The nanobody covers a helical surface of the target, a tetratricopeptide repeat protein from Rothia, where a greasy patch built around a tryptophan lies beside a cluster of acidic side chains. Every structure and every outcome described here was computed; nothing was measured in a laboratory.

Target sequence: TAWSKIRREKEIDPKTYAQAQLGLGTAYAESGKPDQAIKTWSSISHDDDPKTYADAQLNLGNTYDDLGKLDEAIKTWSSISHDDDPETYA

Starting nanobody sequence: QVQLQESGGGLVQAGGSLRLSCAASGRTDYIIPDGWFRQAPGKEREFVAAITGRRGNAKYVDSVKGRFTISRDNSKNTVYLEMNSLKPEDTAVYYCGALVLRRNSEGEYYTEKYWGQGTQVTVSS

A model of the two together, with the target as the first chain:
């Protein structure tokens, strides 16, 4: 796919890599391939790009929820935290 | 900012029922799950139930399964906790909580956690 062709080594350009992986995971999900979407989005780390990581965690949580995996969904969404969050959900 | 307000608490005899409501205002952002927690005197706040905003998937602590039902009315931005077969051990202040997805002016997503003020539930034997 076009996303696979623009894939690059994380160590060289992690932000562009993260954005490409976000798009690829979205394409998998839209194609009815949630397991591949989960795998792709899970490859994105916070160090690659914090904004793209947050987007990926949102998508992961939503996909876990769509699959009925509530524990995984809540855990994933809870990982998207504000640096100075004044309250905790738990 | 999101504000949560609980209602529906009170005094009830063991075996009785109550329905708690948690109304939310300021929900211009996406609220991912809603939850109910409780705190008995001298104890830590404990999880009771949660429901997701997208699919309505629900989870309960074991001690309330089969007796409590969480539900949500998205048109009213309100989550409910129906509590049946109440026991003295259910006596606590009940708090609703929300995990809220927010977006800053640059379009970046983050989450924040909010709590309501609490509503007292007292179950007499």
């Amino acid at each position: 796919t076009a996303w696979s062709k623009i894939r690059r080594e994380k160590e060289i350009d992690p932000k562009t890599y993260a954005q490409a992986q976000l798009g690829l995971g979205t394409a998998y999900a839209e194609s009815g391939k949630p397991d591949q979407a989960i795998k792709t989005w899970s490859s994105i780390s916070h160090d690659d790009d914090p904004k793209t990581y947050a987007d990926a965690q949102l998508n992961l949580g939503n996909t876990y929820d769509d699959l009925g995996k509530l524990d995984e969904a809540i855990k994933t969404w809870s990982s998207i935290s504000h640096d100075d969050d004044p309250e905790t959900y738990a | 900012q999101v504000q949560l307000q609980e209602s529906g608490g009170g005094l009830v005899q063991a075996g009785g029922s109550l329905r708690l409501s948690c109304a939310a205002s300021g929900r211009t952002d996406y609220i991912i799950p809603d939850g109910w927690f409780r705190q008995a005197p001298g104890k830590e706040r404990e999880f009771v139930a949660a429901i997701t905003g997208r699919r309505g998937n629900a989870k309960y602590v074991d001690s309330v399964k089969g007796r409590f039902t969480i539900s949500r009315d998205n048109s009213k931005n309100t989550v409910y906790l129906e509590m049946n077969s109440l026991k003295p051990e259910d006596t606590a202040v009940y708090y609703c909580g929300a995990l809220v997805l927010r977006r800053n002016s640059e379009g970046e997503y983050y989450t924040e956690k909010y709590w309501g003020q609490g509503t007292q539930v007292t179950v007499s034997s």

Residues are numbered sequentially along each chain, not by an antibody scheme. In the starting model, Ile32 and Pro33 of the nanobody's CDR1 and Leu99 of its CDR3 packed on target Trp77. CDR2 faced the acidic cluster: Thr52 and Asn57 hydrogen-bonded to target Asp65, while Arg54 and Arg55 formed salt bridges with target Asp66, and Lys59 did so with target Asp71. In CDR3, Leu101 and Tyr109 packed on target Leu58, and Thr111 on target Ile80.

The first variant, p.Glu112Tyr in CDR3, was less likely to bind than the starting design, by the model. Glu112 had made no lasting contact with the target, and Tyr112 could not be placed with confidence. The contacts therefore do not explain the predicted loss. The starting design was carried forward.

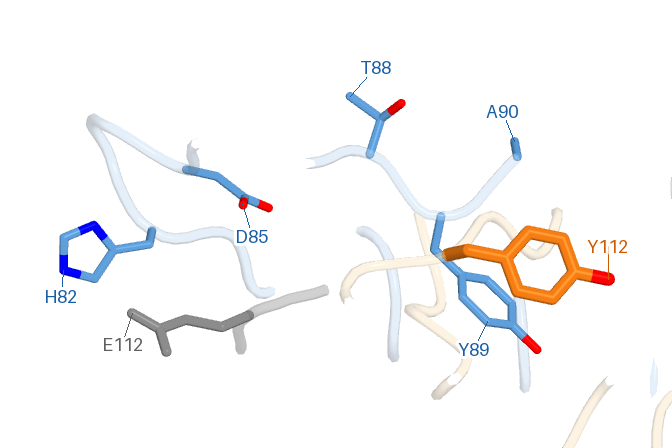
The p.Glu112Tyr swap laid onto the earlier pose near target His82, Asp85 and Tyr89, with the old side chain in gray, the new one in orange and target residues in blue. The close-ups each come from a single predicted structure, whose polar contacts are dashed; some don't hold up in repeat predictions, and the text doesn't count them.

The next variant, p.Tyr30Asn in CDR1, was a poorer predicted binder than the starting design, which was kept. Tyr30 had only grazed target Asn62, and the model gave no reliable position for Asn30. The swap removed an aromatic ring, but so slight a contact does not account for the result.

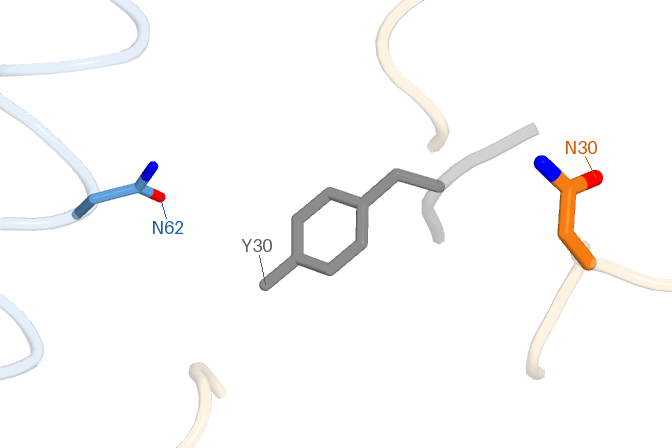
The p.Tyr30Asn swap laid onto the earlier pose beside target Asn62.

p.Thr52His+p.Tyr110His+p.Thr111Trp changed one CDR2 residue and two in CDR3. This variant was inferior by the score, and the starting design stayed in place. Thr52 had hydrogen-bonded to target Asp65 and packed on Leu70 and Trp77, Thr111 had packed on target Ile80, and Tyr110 had touched Ile80 only lightly. None of the three new side chains was placed reliably. Both threonines gave way to much larger residues, which may have crowded the interface, but the swaps cannot be judged separately.

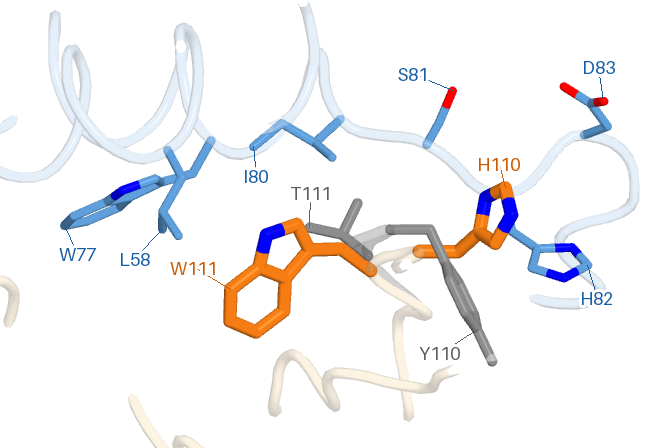
The p.Thr111Trp and p.Tyr110His swaps laid onto the earlier pose near target Trp77, Ile80 and His82.

With p.Leu99Phe+p.Glu106Gln, both in CDR3, a predicted loss followed, and the starting design was again retained. Leu99 had packed on target Trp77, and Glu106 had lightly touched target Lys51. Neither replacement had a dependable pose. Phenylalanine is bulkier than leucine and may have fitted less well against Trp77, though the share of each swap is unknown.

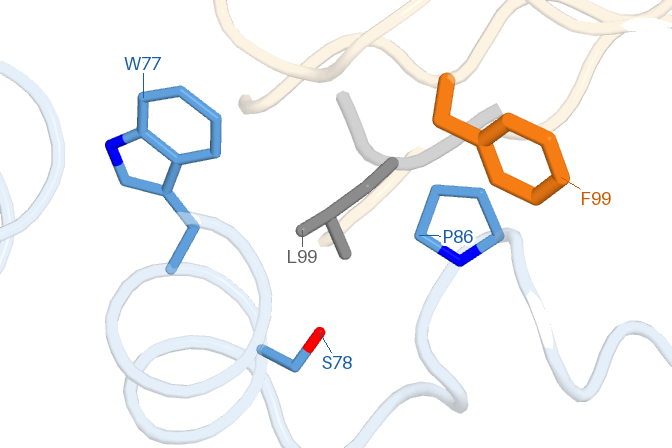
The p.Leu99Phe swap beside target Trp77, Ser78 and Pro86.

p.Thr52Ile, a single swap in CDR2, was predicted to bind more weakly than the starting design, which remained the reference. Thr52 had combined a hydrogen bond to target Asp65 with packing on Asp65, Leu70 and Trp77. Isoleucine could still offer a greasy surface but cannot hydrogen-bond through its side chain, a likely reason for the loss. Its own pose was uncertain.

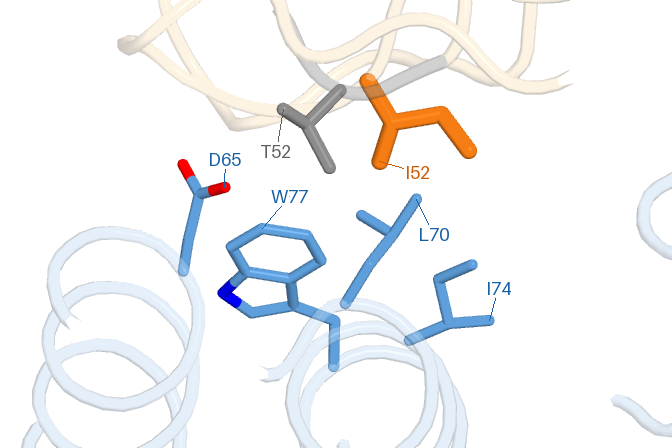
The p.Thr52Ile swap near target Asp65, Leu70 and Trp77.

p.Tyr109Leu, in CDR3, was superior to the starting design by the score and became the best design so far. Tyr109 had packed on target Asp55 and Leu58; Leu109 kept both contacts and added Ala54. The gain probably reflects a compact, nonpolar side chain suiting the nonpolar Ala54 and Leu58.

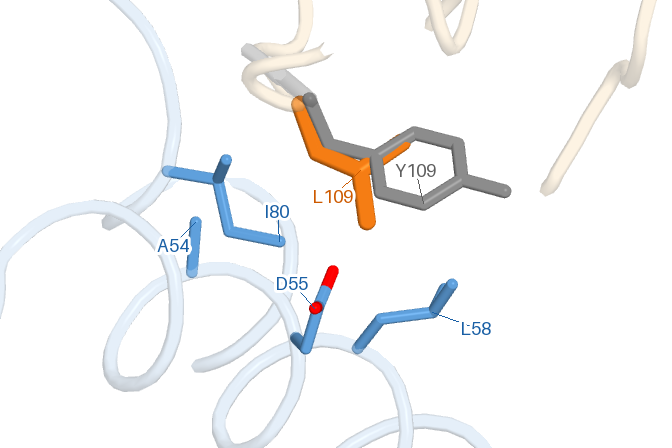
The p.Tyr109Leu swap against target Ala54, Asp55 and Leu58.

p.Thr111Tyr, also in CDR3, was far less likely to bind than the best design so far, by the model, and was dropped. Thr111 now packed on target Ile80 and its side chain hydrogen-bonded to the backbone of target Ser81. Tyr111 had no trustworthy position. Tyrosine also carries a hydroxyl group, so its much greater size is the likelier problem.

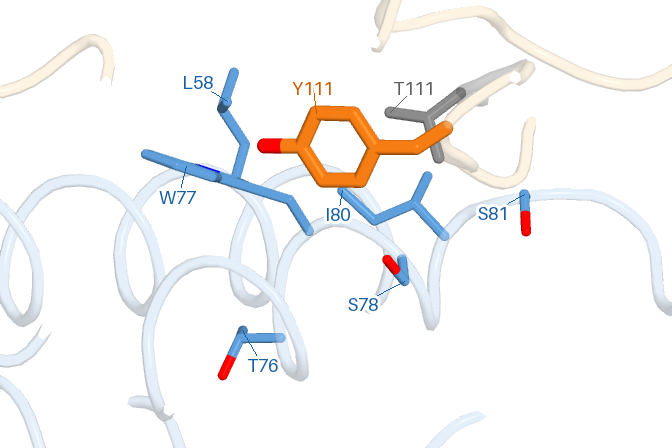
The p.Thr111Tyr swap laid onto the earlier pose near target Trp77, Ile80 and Ser81.

p.Arg55Gly, in CDR2, was a poorer predicted binder, so the Leu109 design was kept. Arg55 had packed on target Asp65 and Asp66 and formed a salt bridge with Asp66; Gly55 merely brushed Asp65. Glycine has no side chain with which to reach these acidic residues, which probably outweighed new packing of Tyr30 on target Leu58.

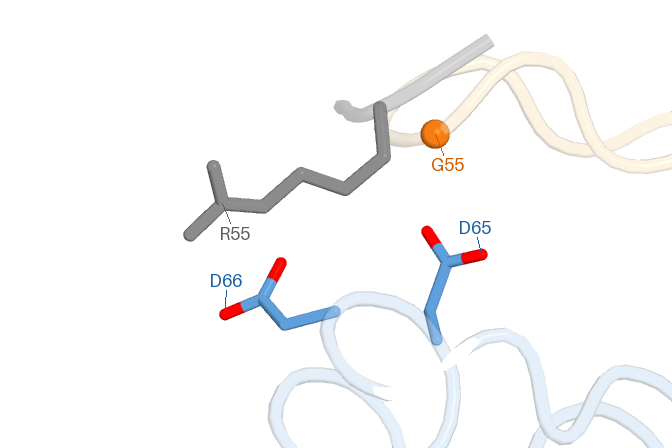
The p.Arg55Gly swap beside target Asp65 and Asp66.

p.Arg54Leu+p.Tyr110Gln+p.Thr111Ile, spanning CDR2 and CDR3, was predicted to bind much more weakly than the best design so far, which did not change. Arg54 had formed salt bridges with target Asp65 and Asp66 and hydrogen-bonded to the backbone of target Asn62. Tyr110 had packed on target His82, and Thr111 had held Ile80 and Ser81. No replacement was confidently placed. Putting an uncharged leucine among acidic residues plausibly hurt, but the three effects are inseparable.

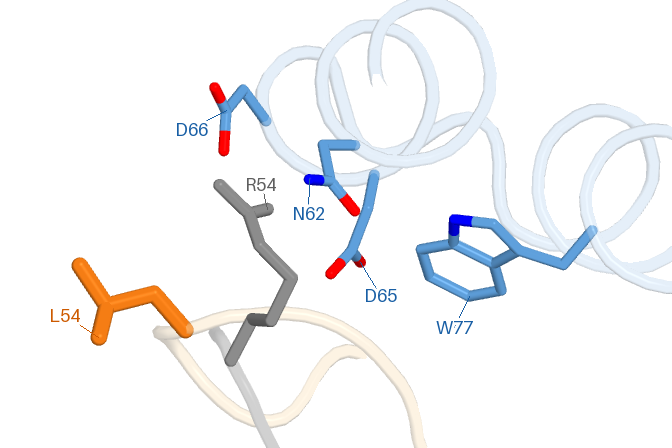
The p.Arg54Leu swap laid onto the earlier pose near target Asn62, Asp65 and Asp66.

p.Asn57Gly+p.Tyr110Gln+p.Thr111Met also joined CDR2 to CDR3, and it too gave a large predicted loss; the Leu109 design stood. Asn57 had hydrogen-bonded to both the side chain and the backbone of target Asp65, while Tyr110 and Thr111 had made the contacts just described. All three new residues lacked a settled pose. Glycine cannot supply asparagine's side-chain hydrogen bonds, a possible contributor among several.

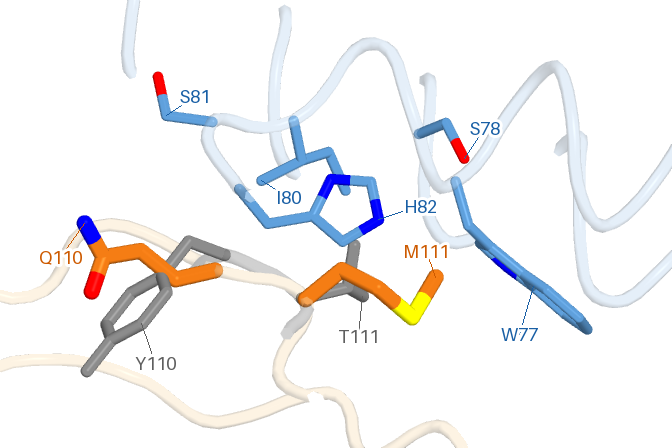
The p.Thr111Met and p.Tyr110Gln swaps near target Ile80, Ser81 and His82.

p.Pro33Val+p.Glu112Tyr, pairing CDR1 with CDR3, was more likely to bind, by the model, and replaced the best design so far. Val33 kept the packing of Pro33 on target Ile74 and Trp77. Glu112 had touched nothing consistently, whereas Tyr112 packed on target His82, Asp84 and Asp85. The whole pose shifted: Leu99 packed on Trp77, Thr111 gained a backbone-to-backbone hydrogen bond with His82, and Glu108 lost its packing on Lys51. Replacing a negative side chain near Asp84 and Asp85 may have helped. Yet p.Glu112Tyr alone had scored worse in the starting design, so the gain depends on context, and neither swap can claim it.

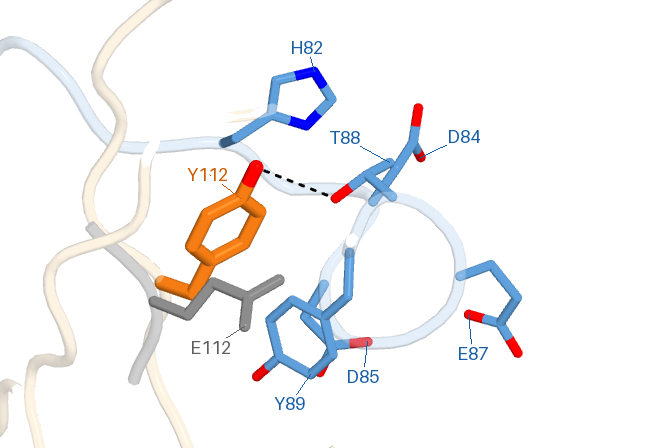
The p.Glu112Tyr swap near target His82, Asp84 and Asp85.

p.Arg27Ile, in CDR1, was level with the best design so far by the score and was not carried forward. Arg27 had packed on target Tyr89, and Ile27 made no lasting contact. That packing apparently contributed little to predicted binding.

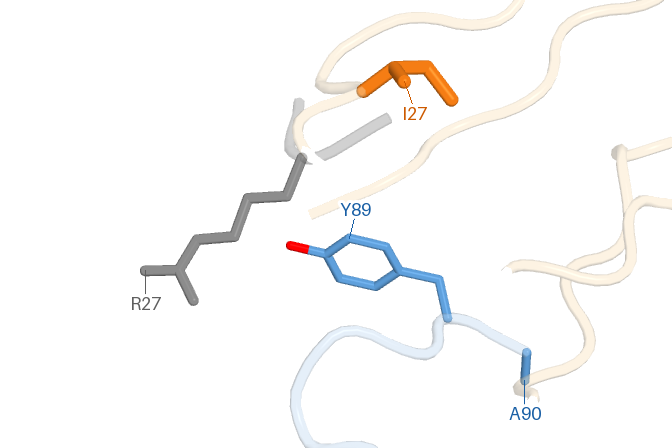
The p.Arg27Ile swap near target Tyr89 and Ala90.

p.Ile32Leu+p.Asn104Asp+p.Glu108Arg, one swap in CDR1 and two in CDR3, brought a predicted gain and was carried forward. Leu32 preserved the packing on target Trp77, and residue 104 lacked a steady contact before and after. Glu108 had also been without one, but Arg108 hydrogen-bonded to target His46 and packed on Pro50 and Lys51. Leu109 lost its packing on Ile80. Arginine's long side chain may explain the added reach, although no variant isolated its effect.

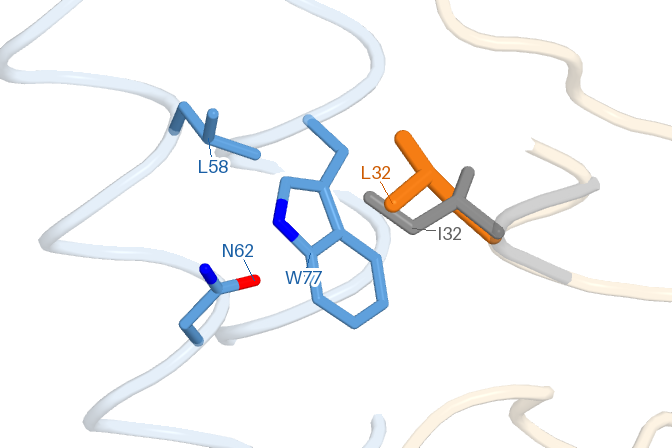
The p.Ile32Leu swap near target Leu58, Asn62 and Trp77.

p.Arg55Asn+p.Asn57Tyr+p.Arg108Met, two swaps in CDR2 and one in CDR3, was predicted to bind about as tightly as the best design so far, which was retained. Asn55 replaced Arg55's salt bridge with hydrogen bonds to target Asp65 and Asp66. Tyr57 gave up Asn57's hydrogen bonds to Asp65 but packed on target Gly68 and Leu70. Met108 kept the packing on Pro50 and Lys51 without the hydrogen bond to His46. New contacts may have offset those lost.

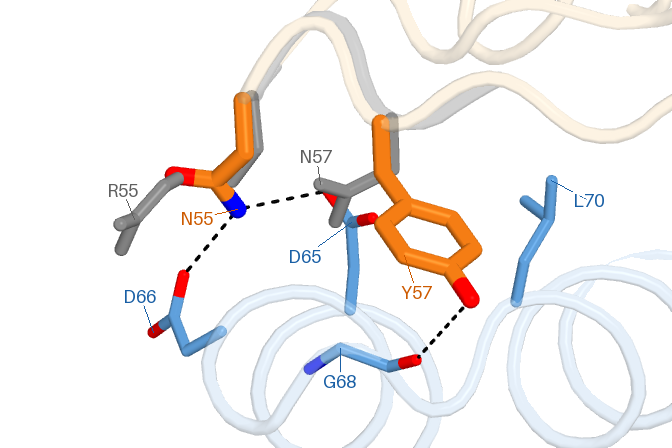
The p.Asn57Tyr and p.Arg55Asn swaps near target Asp65, Asp66 and Leu70.

p.Ala58Thr, in CDR2, made no real difference to the predicted binding, and the reference design stayed. Ala58 and Thr58 alike made only marginal contact with target Leu70, consistent with a position that matters little.

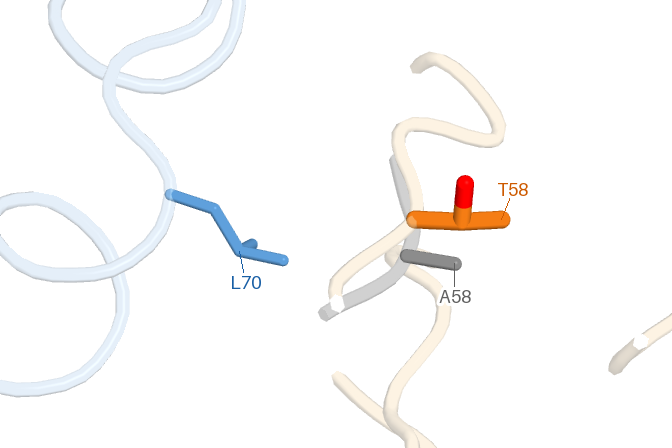
The p.Ala58Thr swap beside target Leu70.

p.Arg55Gln+p.Leu109Phe+p.Lys113Tyr, with one swap in CDR2 and two in CDR3, was neither a better nor a poorer predicted binder, and it was not adopted. Gln55 still packed on target Asp65 and Asp66, with hydrogen bonds to both. Phe109 kept Leu58 but lost Ala54 and Asp55. Tyr113 hydrogen-bonded to target Ser78, which Lys113 had scarcely met, and Tyr110 gained contacts with Asp85 and Pro86. These gains and losses may have balanced.

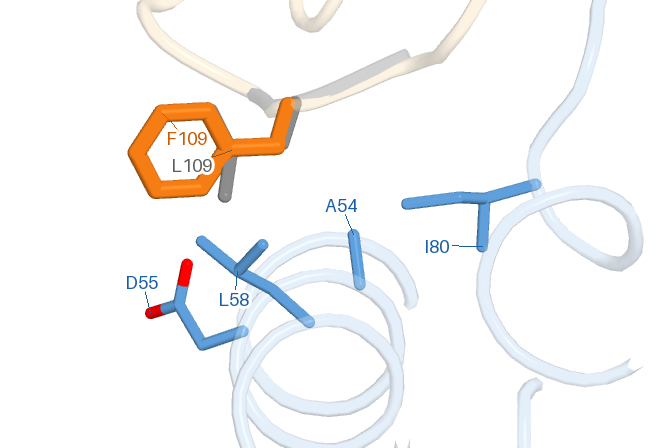
The p.Leu109Phe swap near target Ala54, Asp55 and Leu58.

The best design overall was therefore the one that entered with p.Ile32Leu+p.Asn104Asp+p.Glu108Arg, which also carried p.Tyr109Leu and p.Pro33Val+p.Glu112Tyr. It was a far better predicted binder than the starting design, and its interface was modelled with confidence.

Final nanobody sequence: QVQLQESGGGLVQAGGSLRLSCAASGRTDYILVDGWFRQAPGKEREFVAAITGRRGNAKYVDSVKGRFTISRDNSKNTVYLEMNSLKPEDTAVYYCGALVLRRDSEGRLYTYKYWGQGTQVTVSS

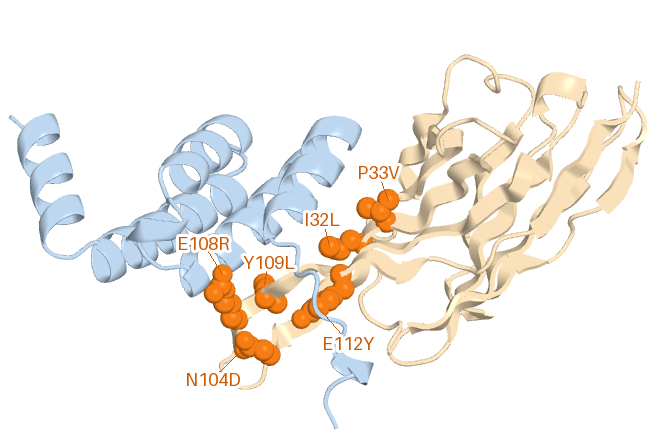
The whole final complex, with the target in pale blue, the nanobody in pale orange and the side chains that differ from the start as orange spheres.

For this target, the predictions favored a nanobody that paired nonpolar packing with polar or positive side chains facing the acidic cluster. Leu32, Val33 and Leu99 covered target Trp77, and Leu101 and Leu109 covered Leu58. Leucine at 109 was the clearest single improvement; phenylalanine there was tolerated in a combination. At 55, a side chain able to reach Asp65 and Asp66 was favored: glycine lost, while asparagine and glutamine held level alongside other swaps. Arg54 is best kept positive, though its only replacement was tested in a group. Thr52 is worth keeping, since isoleucine alone was worse and histidine failed in a combination. The strongest warning concerned Thr111: tyrosine alone was far worse, and every variant with a bulkier residue there lost. Position 57 remains unsettled, as glycine appeared in a losing group and tyrosine in a neutral one. Tyr112 and Arg108 added contacts in variants that gained, but tyrosine at 112 had failed in the starting design, and methionine at 108 was tolerated in a group. Positions 27 and 58 offered little leverage.